The surface this nanobody covers on blasticidin-S deaminase from Aspergillus terreus consists of a helix near the N-terminus and the strands and loops beside it. Binding was never measured, so every structure and outcome described here is a computed prediction.

Target sequence: MPLSQEESTLIERATATINSIPISEDYSVASAALSSDGRIFTGVNVYHFTGGPCAELVVLGTAAAAAAGNLTCIVAIGNENRGILSPCGRCRQVLLDLHPGIKAVVKDSDGQPTAVGIRELLPSGYMNRA

Starting nanobody: EVQLVESGGGLVQPGGSLTLSCAASGSDSIIYLMAWYRQAPGKKRELVAGIYESGITEYMDSVKGRFTISRDNAKNSVYLQMNSLRAEDTAVYYCAATTNINKLGYNSLDYWGQGTLVTVSS

Predicted starting complex, target first:
């Protein structure tokens, strides 16, 4: 299934973001997300042994600060040509709770990029509501 | 499969201008990143400018404000407008591209042209 232009633009934005900074173990992943109003937000992870945010969480906070509302698509790109990275388990749960309609761009079984709904990425996730 | 052909190189006086062109042929896939590199004698090849399919651009610091990269996605062509040329801009300029959206790093571009010589002579 070919990517939409919006999805490929997110990949390019996150790639440009992570390529623009020095190679680092502390700031090693960039994320880009599209809001329903058409804005794109970017961010980079903060690694720390005490539990720093993944790049996706930084993007969510940035978008919230800009009053973006719903995010419709998100991707993360690793430095050093690692390409598309799937969200970690914590980020999947946060995305499910705060943006349940969001799709994440991940690699399929053939290594090709594809956008997948968050419920498919965390099908039996924790439910903190009755 | 993707073939890149540069044109537009030549001899120019300092302060002059040149436009480099690169046409890509043979691609069945979207070319997600196109870039210009240059290599002066005795120096390492270096990125000059890059442009993504979406239009996002990146430039090395020494050419910002003097060079402009652009692309025509319908023709699969990339252009480098070089203004205010200096002797230090003398180099062989290479067009490069990738169709691999999973690897959009400038260190790993898949396809390379033969190069076109730019000489800035005082």
């Amino acid at each position: 299934m070919p990517l939409s232009q919006e999805e490929s633009t997110l990949i390019e934005r996150a790639t440009a973001t992570i390529n623009s900074i020095p190679i680092s173990e502390d700031y090693s992943v960039a994320s880009a997300a599209l809001s329903s109003d058409g804005r794109i937000f970017t961010g980079v992870n903060v690694y720390h042994f005490t539990g720093g945010p993944c790049a996706e969480l930084v993007v969510l906070g940035t978008a919230a600060a800009a009053a973006a509302g719903n995010l419709t698509c998100i991707v993360a790109i690793g430095n050093e040509n690692r390409g598309i990275l799937s969200p970690c388990g914590r980020c999947r749960q946060v995305l499910l709770d705060l943006h349940p309609g969001i799709k994440a761009v991940v690699k399929d079984s053939d290594g090709q990029p594809t956008a997948v709904g968050i419920r498919e990425l965390l099908p039996s996730g924790y439910m903190n509501r009755a | 499969e993707v073939q890149l052909v540069e044109s537009g190189g030549g001899l120019v006086q300092p302060g002059g201008s040149l436009t480099l062109s690169c046409a890509a042929s043979g691609s069945d896939s979207i070319i997600y990143l196109m870039a210009w590199y240059r290599q002066a004698p005795g120096k390492k090849r270096e990125l000059v400018a890059g442009i993504y399919e979406s239009g996002i651009t990146e430039y090395m610091d020494s050419v910002k404000g003097r060079f402009t990269i652009s692309r025509d996605n319908a023709k699969n062509s990339v252009y480098l407008q070089m203004n205010s040329l200096r002797a230090e801009d003398t180099a062989v300029y290479y067009c490069a591209a990738t169709t691999n959206i999973n690897k959009l790093g400038y260190n790993s571009l898949d396809y390379w042209g033969q190069g076109t010589l730019v000489t800035v002579s005082s």

Residues are numbered sequentially along each chain, without an antibody numbering scheme. Every substitution is in the binder, and each mutant is built from and compared with the best design so far, called the incumbent.

## Mutant 1

Q: What does I56->Q do in CDR2?

A: It is predicted to diminish binding sharply, and the starting design remains the incumbent. I56 rests against E12 and R13 of the target helix, whereas the mutant has no reliable binding pose. The carbon stems of those charged residues probably suit a hydrophobic neighbor better than a polar amide.

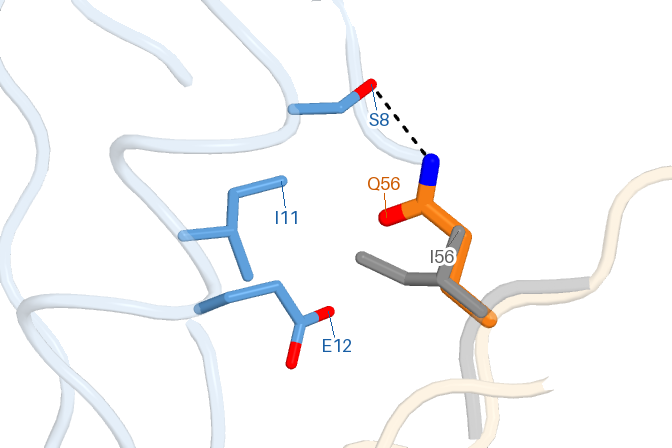
I56->Q with the old binder overlaid on the new pose, showing the old side chain in gray, the new one in orange and target S8, I11 and E12 in blue. Dashes in these pictures mark polar contacts in a single prediction; the discussion ignores those that don't recur across predictions.

## Mutant 2

Q: How does I101->M in CDR3 fare?

A: It underperforms badly in silico and is dropped. I101 sits against the hydrophobic target residues I11 and P113, and with methionine the binder cannot be placed with confidence. Since both side chains are nonpolar, isoleucine's compact, branched shape may be what matters.

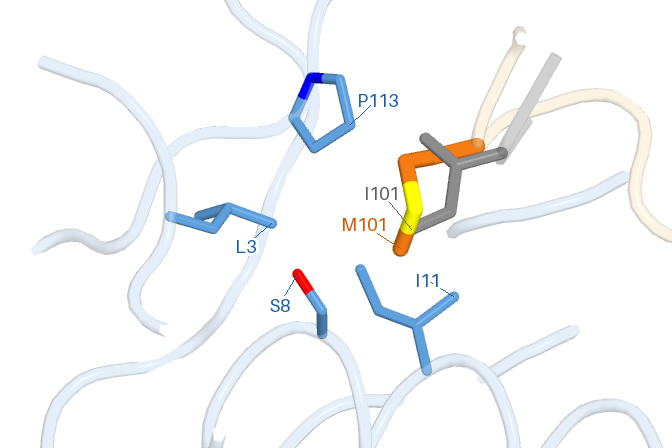
I101->M beside target L3, S8, I11 and P113.

## Mutant 3

Q: What follows from N102->A in CDR3?

A: The substitution is computed to be favorable and joins the incumbent. N102 lies against target K107 and hydrogen-bonds to the backbone of G111, while alanine only grazes these residues and P113. Elsewhere, binder Y32 gains contact with target S8, and the backbone of binder G105 loses its hydrogen bond to target N81. Asparagine's bond may not repay the cost of stripping water from its amide.

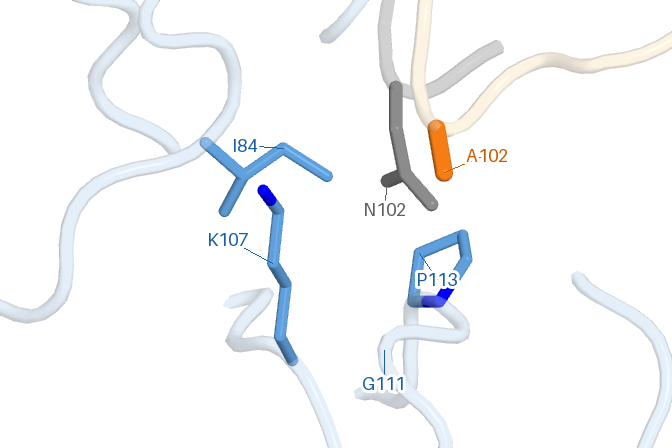
N102->A with target I84, K107, G111 and P113.

## Mutant 4

Q: What happens with A102->M at the same position?

A: Predicted binding is about the same, so alanine stays. Methionine reaches target I84, K107 and P113. Binder S54 also meets target T9, and binder N107 hydrogen-bonds to target N81, but binder Y32 and I101 lose touch with target S8 and L3, respectively. The gains and losses may cancel.

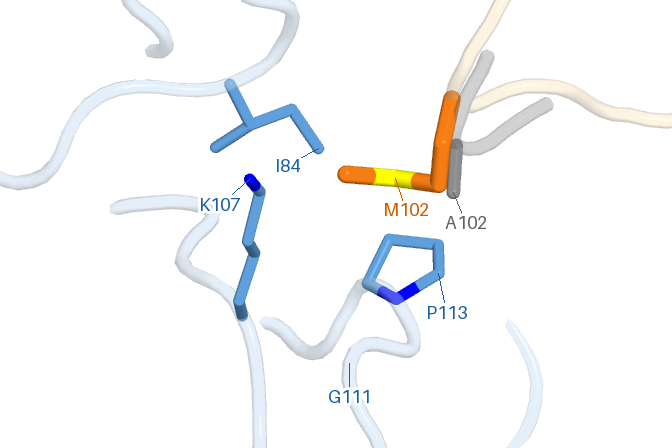
A102->M with target I84, K107, G111 and P113.

## Mutant 5

Q: What is the effect of L104->A in CDR3?

A: It is computed to be strongly unfavorable, and leucine is kept. L104 leans on target E12 in the incumbent, and shortening it leaves no dependable pose. Leucine's bulk probably helps seat CDR3 against the helix.

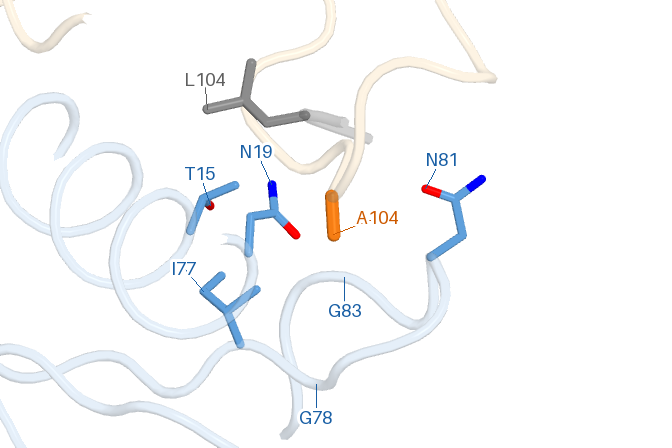
L104->A, with the old binder overlaid on the new pose, near target T15, N19, I77, G78, N81 and G83.

## Mutant 6

Q: How does E53->S in CDR2 compare with the incumbent?

A: It is predicted to boost binding and is carried forward. Binder E53 puts a negative charge close to the likewise negative target E12. Serine instead hydrogen-bonds to E12 through both backbone and side chain, so a likely repulsion gives way to an attraction.

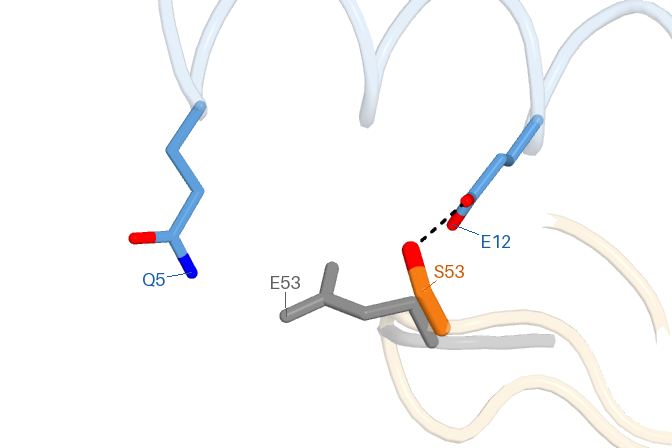
E53->S beside target Q5 and E12.

## Mutant 7

Q: What does D110->E do in CDR3?

A: It is neutral in silico and is not adopted. Neither acidic side chain keeps steady contact with the target, which probably explains the tie. Elsewhere, binder I101 gains contact with target S8 and binder N107 bonds to target N81, while binder L104 loses contact with target T15.

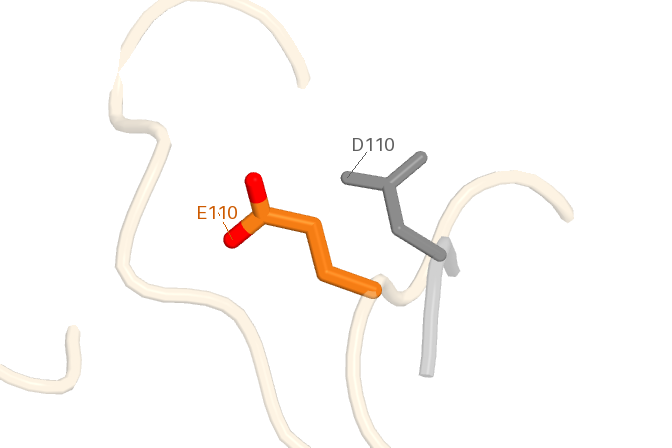
D110->E, with no target residue near enough to draw.

## Mutant 8

Q: How does Y106->L in CDR3 turn out?

A: Computed binding hardly moves, and tyrosine stays. Either residue only brushes target N19, so the ring seems to contribute little in this design. Binder A102 and L104 lose their respective contacts with target P113 and T15, at no evident cost.

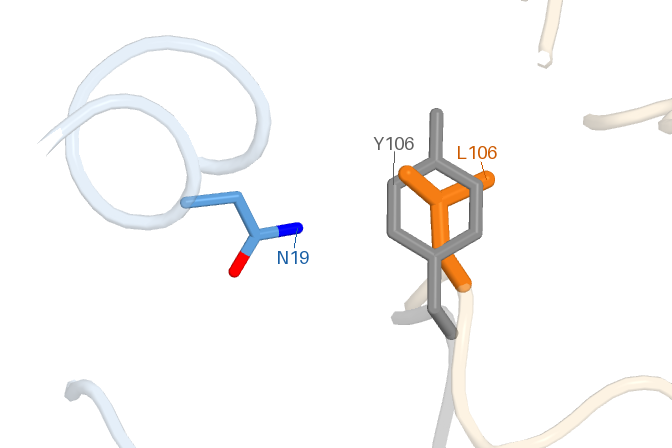
Y106->L next to target N19.

## Mutant 9

Q: What comes of A102->Y?

A: This mutant underperforms by a wide margin in silico and is discarded. Alanine touches target P113, whereas tyrosine spreads over I84, K107, G111, Q112 and P113 and hydrogen-bonds to the backbones of G111 and Q112. Binder G105 also regains its bond to target N81.

These added contacts do not explain the result. Binder Y32 and I101 do lose their contacts with target S8 and L3, but that also happens with the neutral methionine. Burying a rigid ring with a polar tip may carry a cost of its own.

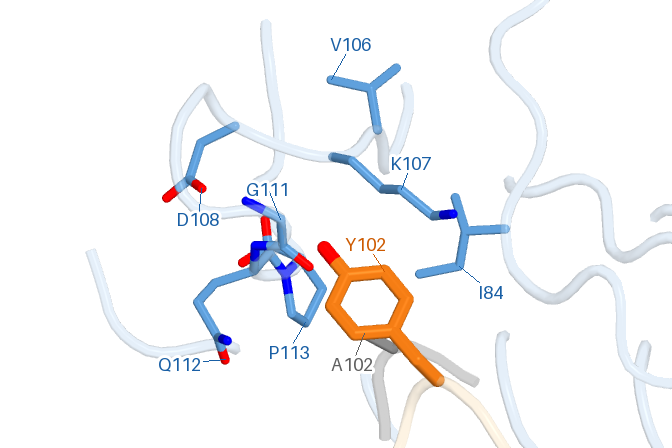
A102->Y among target I84, K107, G111, Q112 and P113.

## Mutant 10

Q: What is the result of Y32->H + I56->W, in CDR1 and CDR2?

A: The pair is predicted to diminish binding, and neither substitution is kept. Histidine trades Y32's contact with target S8 for a hydrogen bond to E12. Tryptophan lies on target R13 and A16, where isoleucine covers E12 and R13. Binder N107 gains a bond to target N81, but binder Y52 and I101 lose contact with target T15 and P113. The large indole may shift the binder, though neither substitution can be blamed alone.

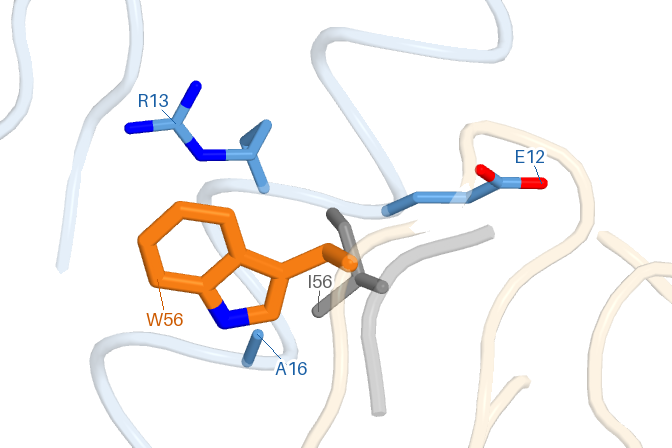
I56->W against target E12, R13 and A16.

## Mutant 11

Q: How does S54->K in CDR2 fare?

A: It is computed to be highly unfavorable, so serine remains. S54 hydrogen-bonds to target E12 through both backbone and side chain. Lysine keeps the backbone bond, lies along target T9 and E12 and bonds to Q5, while binder Y32 loses contact with target S8. A positive charge near E12 apparently cannot replace a short, well-placed hydroxyl.

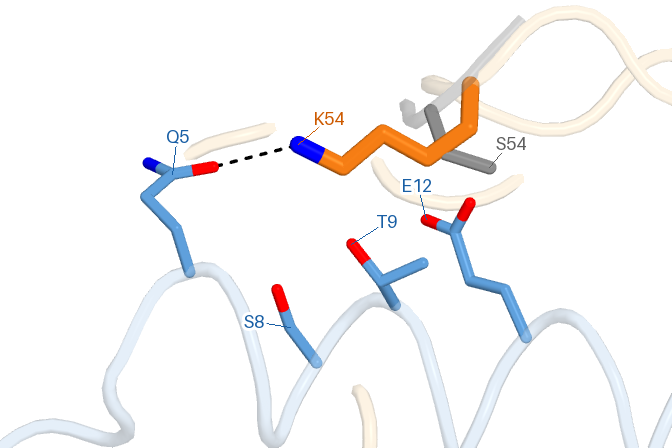
S54->K with target Q5, S8, T9 and E12.

## Mutant 12

Q: What does L104->A + G105->N do in CDR3?

A: It is predicted to diminish binding greatly, leaving the incumbent in place. L104 contacts target E12 and T15, and binder G105 skims target N19 and N81, but the mutant yields no trustworthy pose. L104->A has the same effect alone in mutant 5, so losing leucine is probably enough, and asparagine fails to compensate.

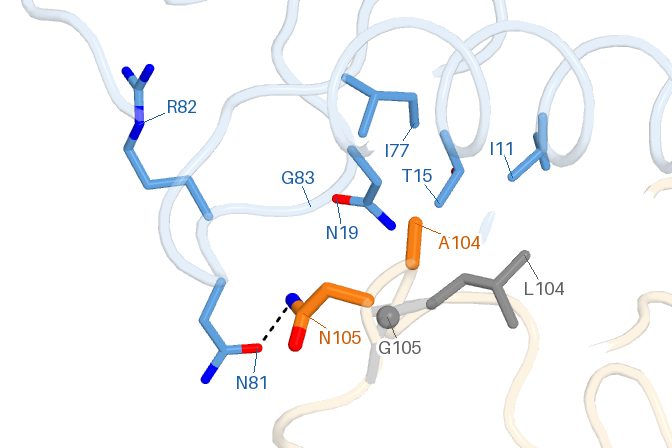
L104->A + G105->N near target I11, T15, N19, I77, N81, R82 and G83.

## Mutant 13

Q: What happens with S54->Y?

A: The mutant underperforms severely in silico and is set aside. Serine's hydrogen bonds to target E12 give way to a complex too uncertain to interpret. As with lysine, the side chain is probably too long to reproduce serine's geometry, even though tyrosine also carries a hydroxyl.

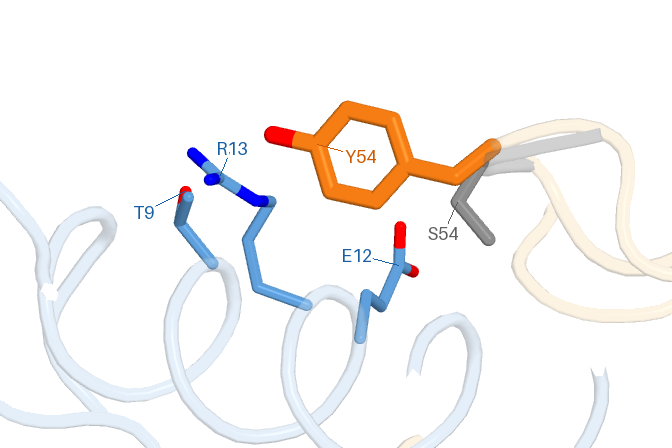
S54->Y, with the old binder overlaid on the new pose, beside target T9, E12 and R13.

## Mutant 14

Q: How does A102->L compare with the incumbent?

A: The two are about level in silico, so alanine is retained. Both side chains rest on target P113, although binder Y52 and I101 lose contact with target T15 and P113 in the mutant. Position 102 seems to accept nonpolar, nonaromatic residues without rewarding extra size.

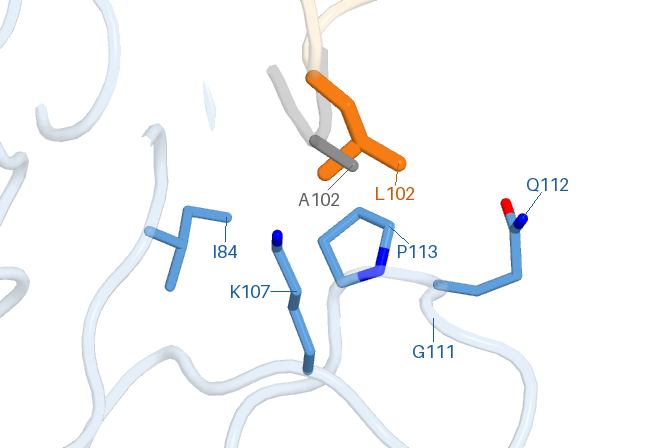
A102->L with target I84, K107, G111, Q112 and P113.

## Mutant 15

Q: What follows from S53->R + A102->L?

A: Predicted binding is essentially unchanged, and the incumbent stands. Arginine replaces serine's hydrogen bonds to target E12 with a salt bridge and also bonds to S8 and T9, while leucine keeps the contact with target P113. Binder L104 gains a backbone bond to target N19, and binder N107 bonds to target N81. Against that, binder Y32, Y52 and I101 lose contact with target S8, T15 and L3, respectively. Since A102->L is neutral alone, arginine seems about as good as serine, suggesting that the main benefit at position 53 is removing the negative charge.

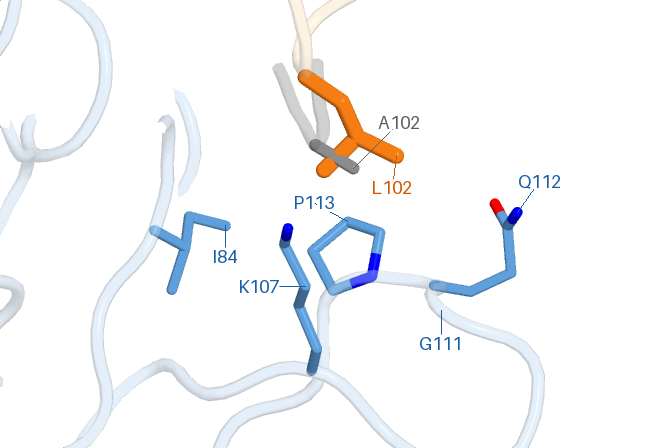
A102->L in the double mutant, with target I84, K107, G111, Q112 and P113.

## Mutant 16

Q: What is the effect of K103->N + G105->Q in CDR3?

A: The pair outperforms the incumbent in silico and is adopted. Where K103 simply rests against target N81, asparagine hydrogen-bonds to that residue's backbone. Glutamine settles against N81 as well, whereas glycine only skims it and target N19. A closer fit around this target loop plausibly explains the gain, but neither substitution is tested alone.

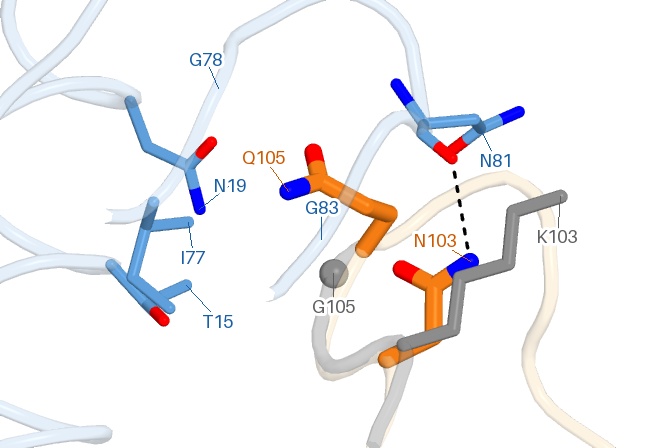
K103->N + G105->Q near target T15, N19, I77, G78, N81 and G83.

## The resulting design

The best design overall is mutant 16, which carries E53->S + N102->A + K103->N + G105->Q. It far outperforms the starting nanobody in silico, and its interface is predicted with moderate confidence.

Final sequence: EVQLVESGGGLVQPGGSLTLSCAASGSDSIIYLMAWYRQAPGKKRELVAGIYSSGITEYMDSVKGRFTISRDNAKNSVYLQMNSLRAEDTAVYYCAATTNIANLQYNSLDYWGQGTLVTVSS

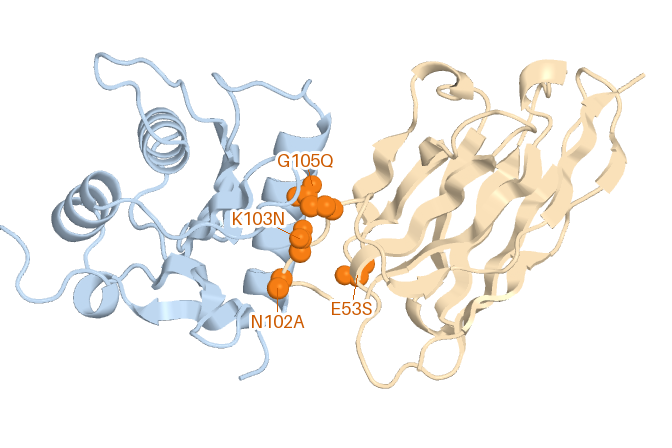
The final complex, with the target in pale blue, the binder in pale orange and the side chains that differ from the start as orange spheres.

## What this target wants from a binder

Along the helix, the predictions favor surrounding target E12 with hydrogen-bond donors and aliphatic side chains. In the binder, that means a small serine at 54, serine or arginine at 53, isoleucine at 56 and leucine at 104. Binder Y52 and E58 also cover the helix around target A16, but no mutant tests them.

Beside the helix, the predictions favor a branched isoleucine at binder position 101, against target L3, I11 and P113. Alanine suffices at binder position 102, with leucine and methionine tolerated. Binder N103 and Q105 are favored as a pair around target N81.

The choices to avoid, by these predictions, are a negative charge at binder position 53, a long or bulky residue at 54, glutamine at 56, methionine at 101, asparagine or tyrosine at 102, and trimming 104 to alanine. Extra contacts alone are no reason to expect stronger binding.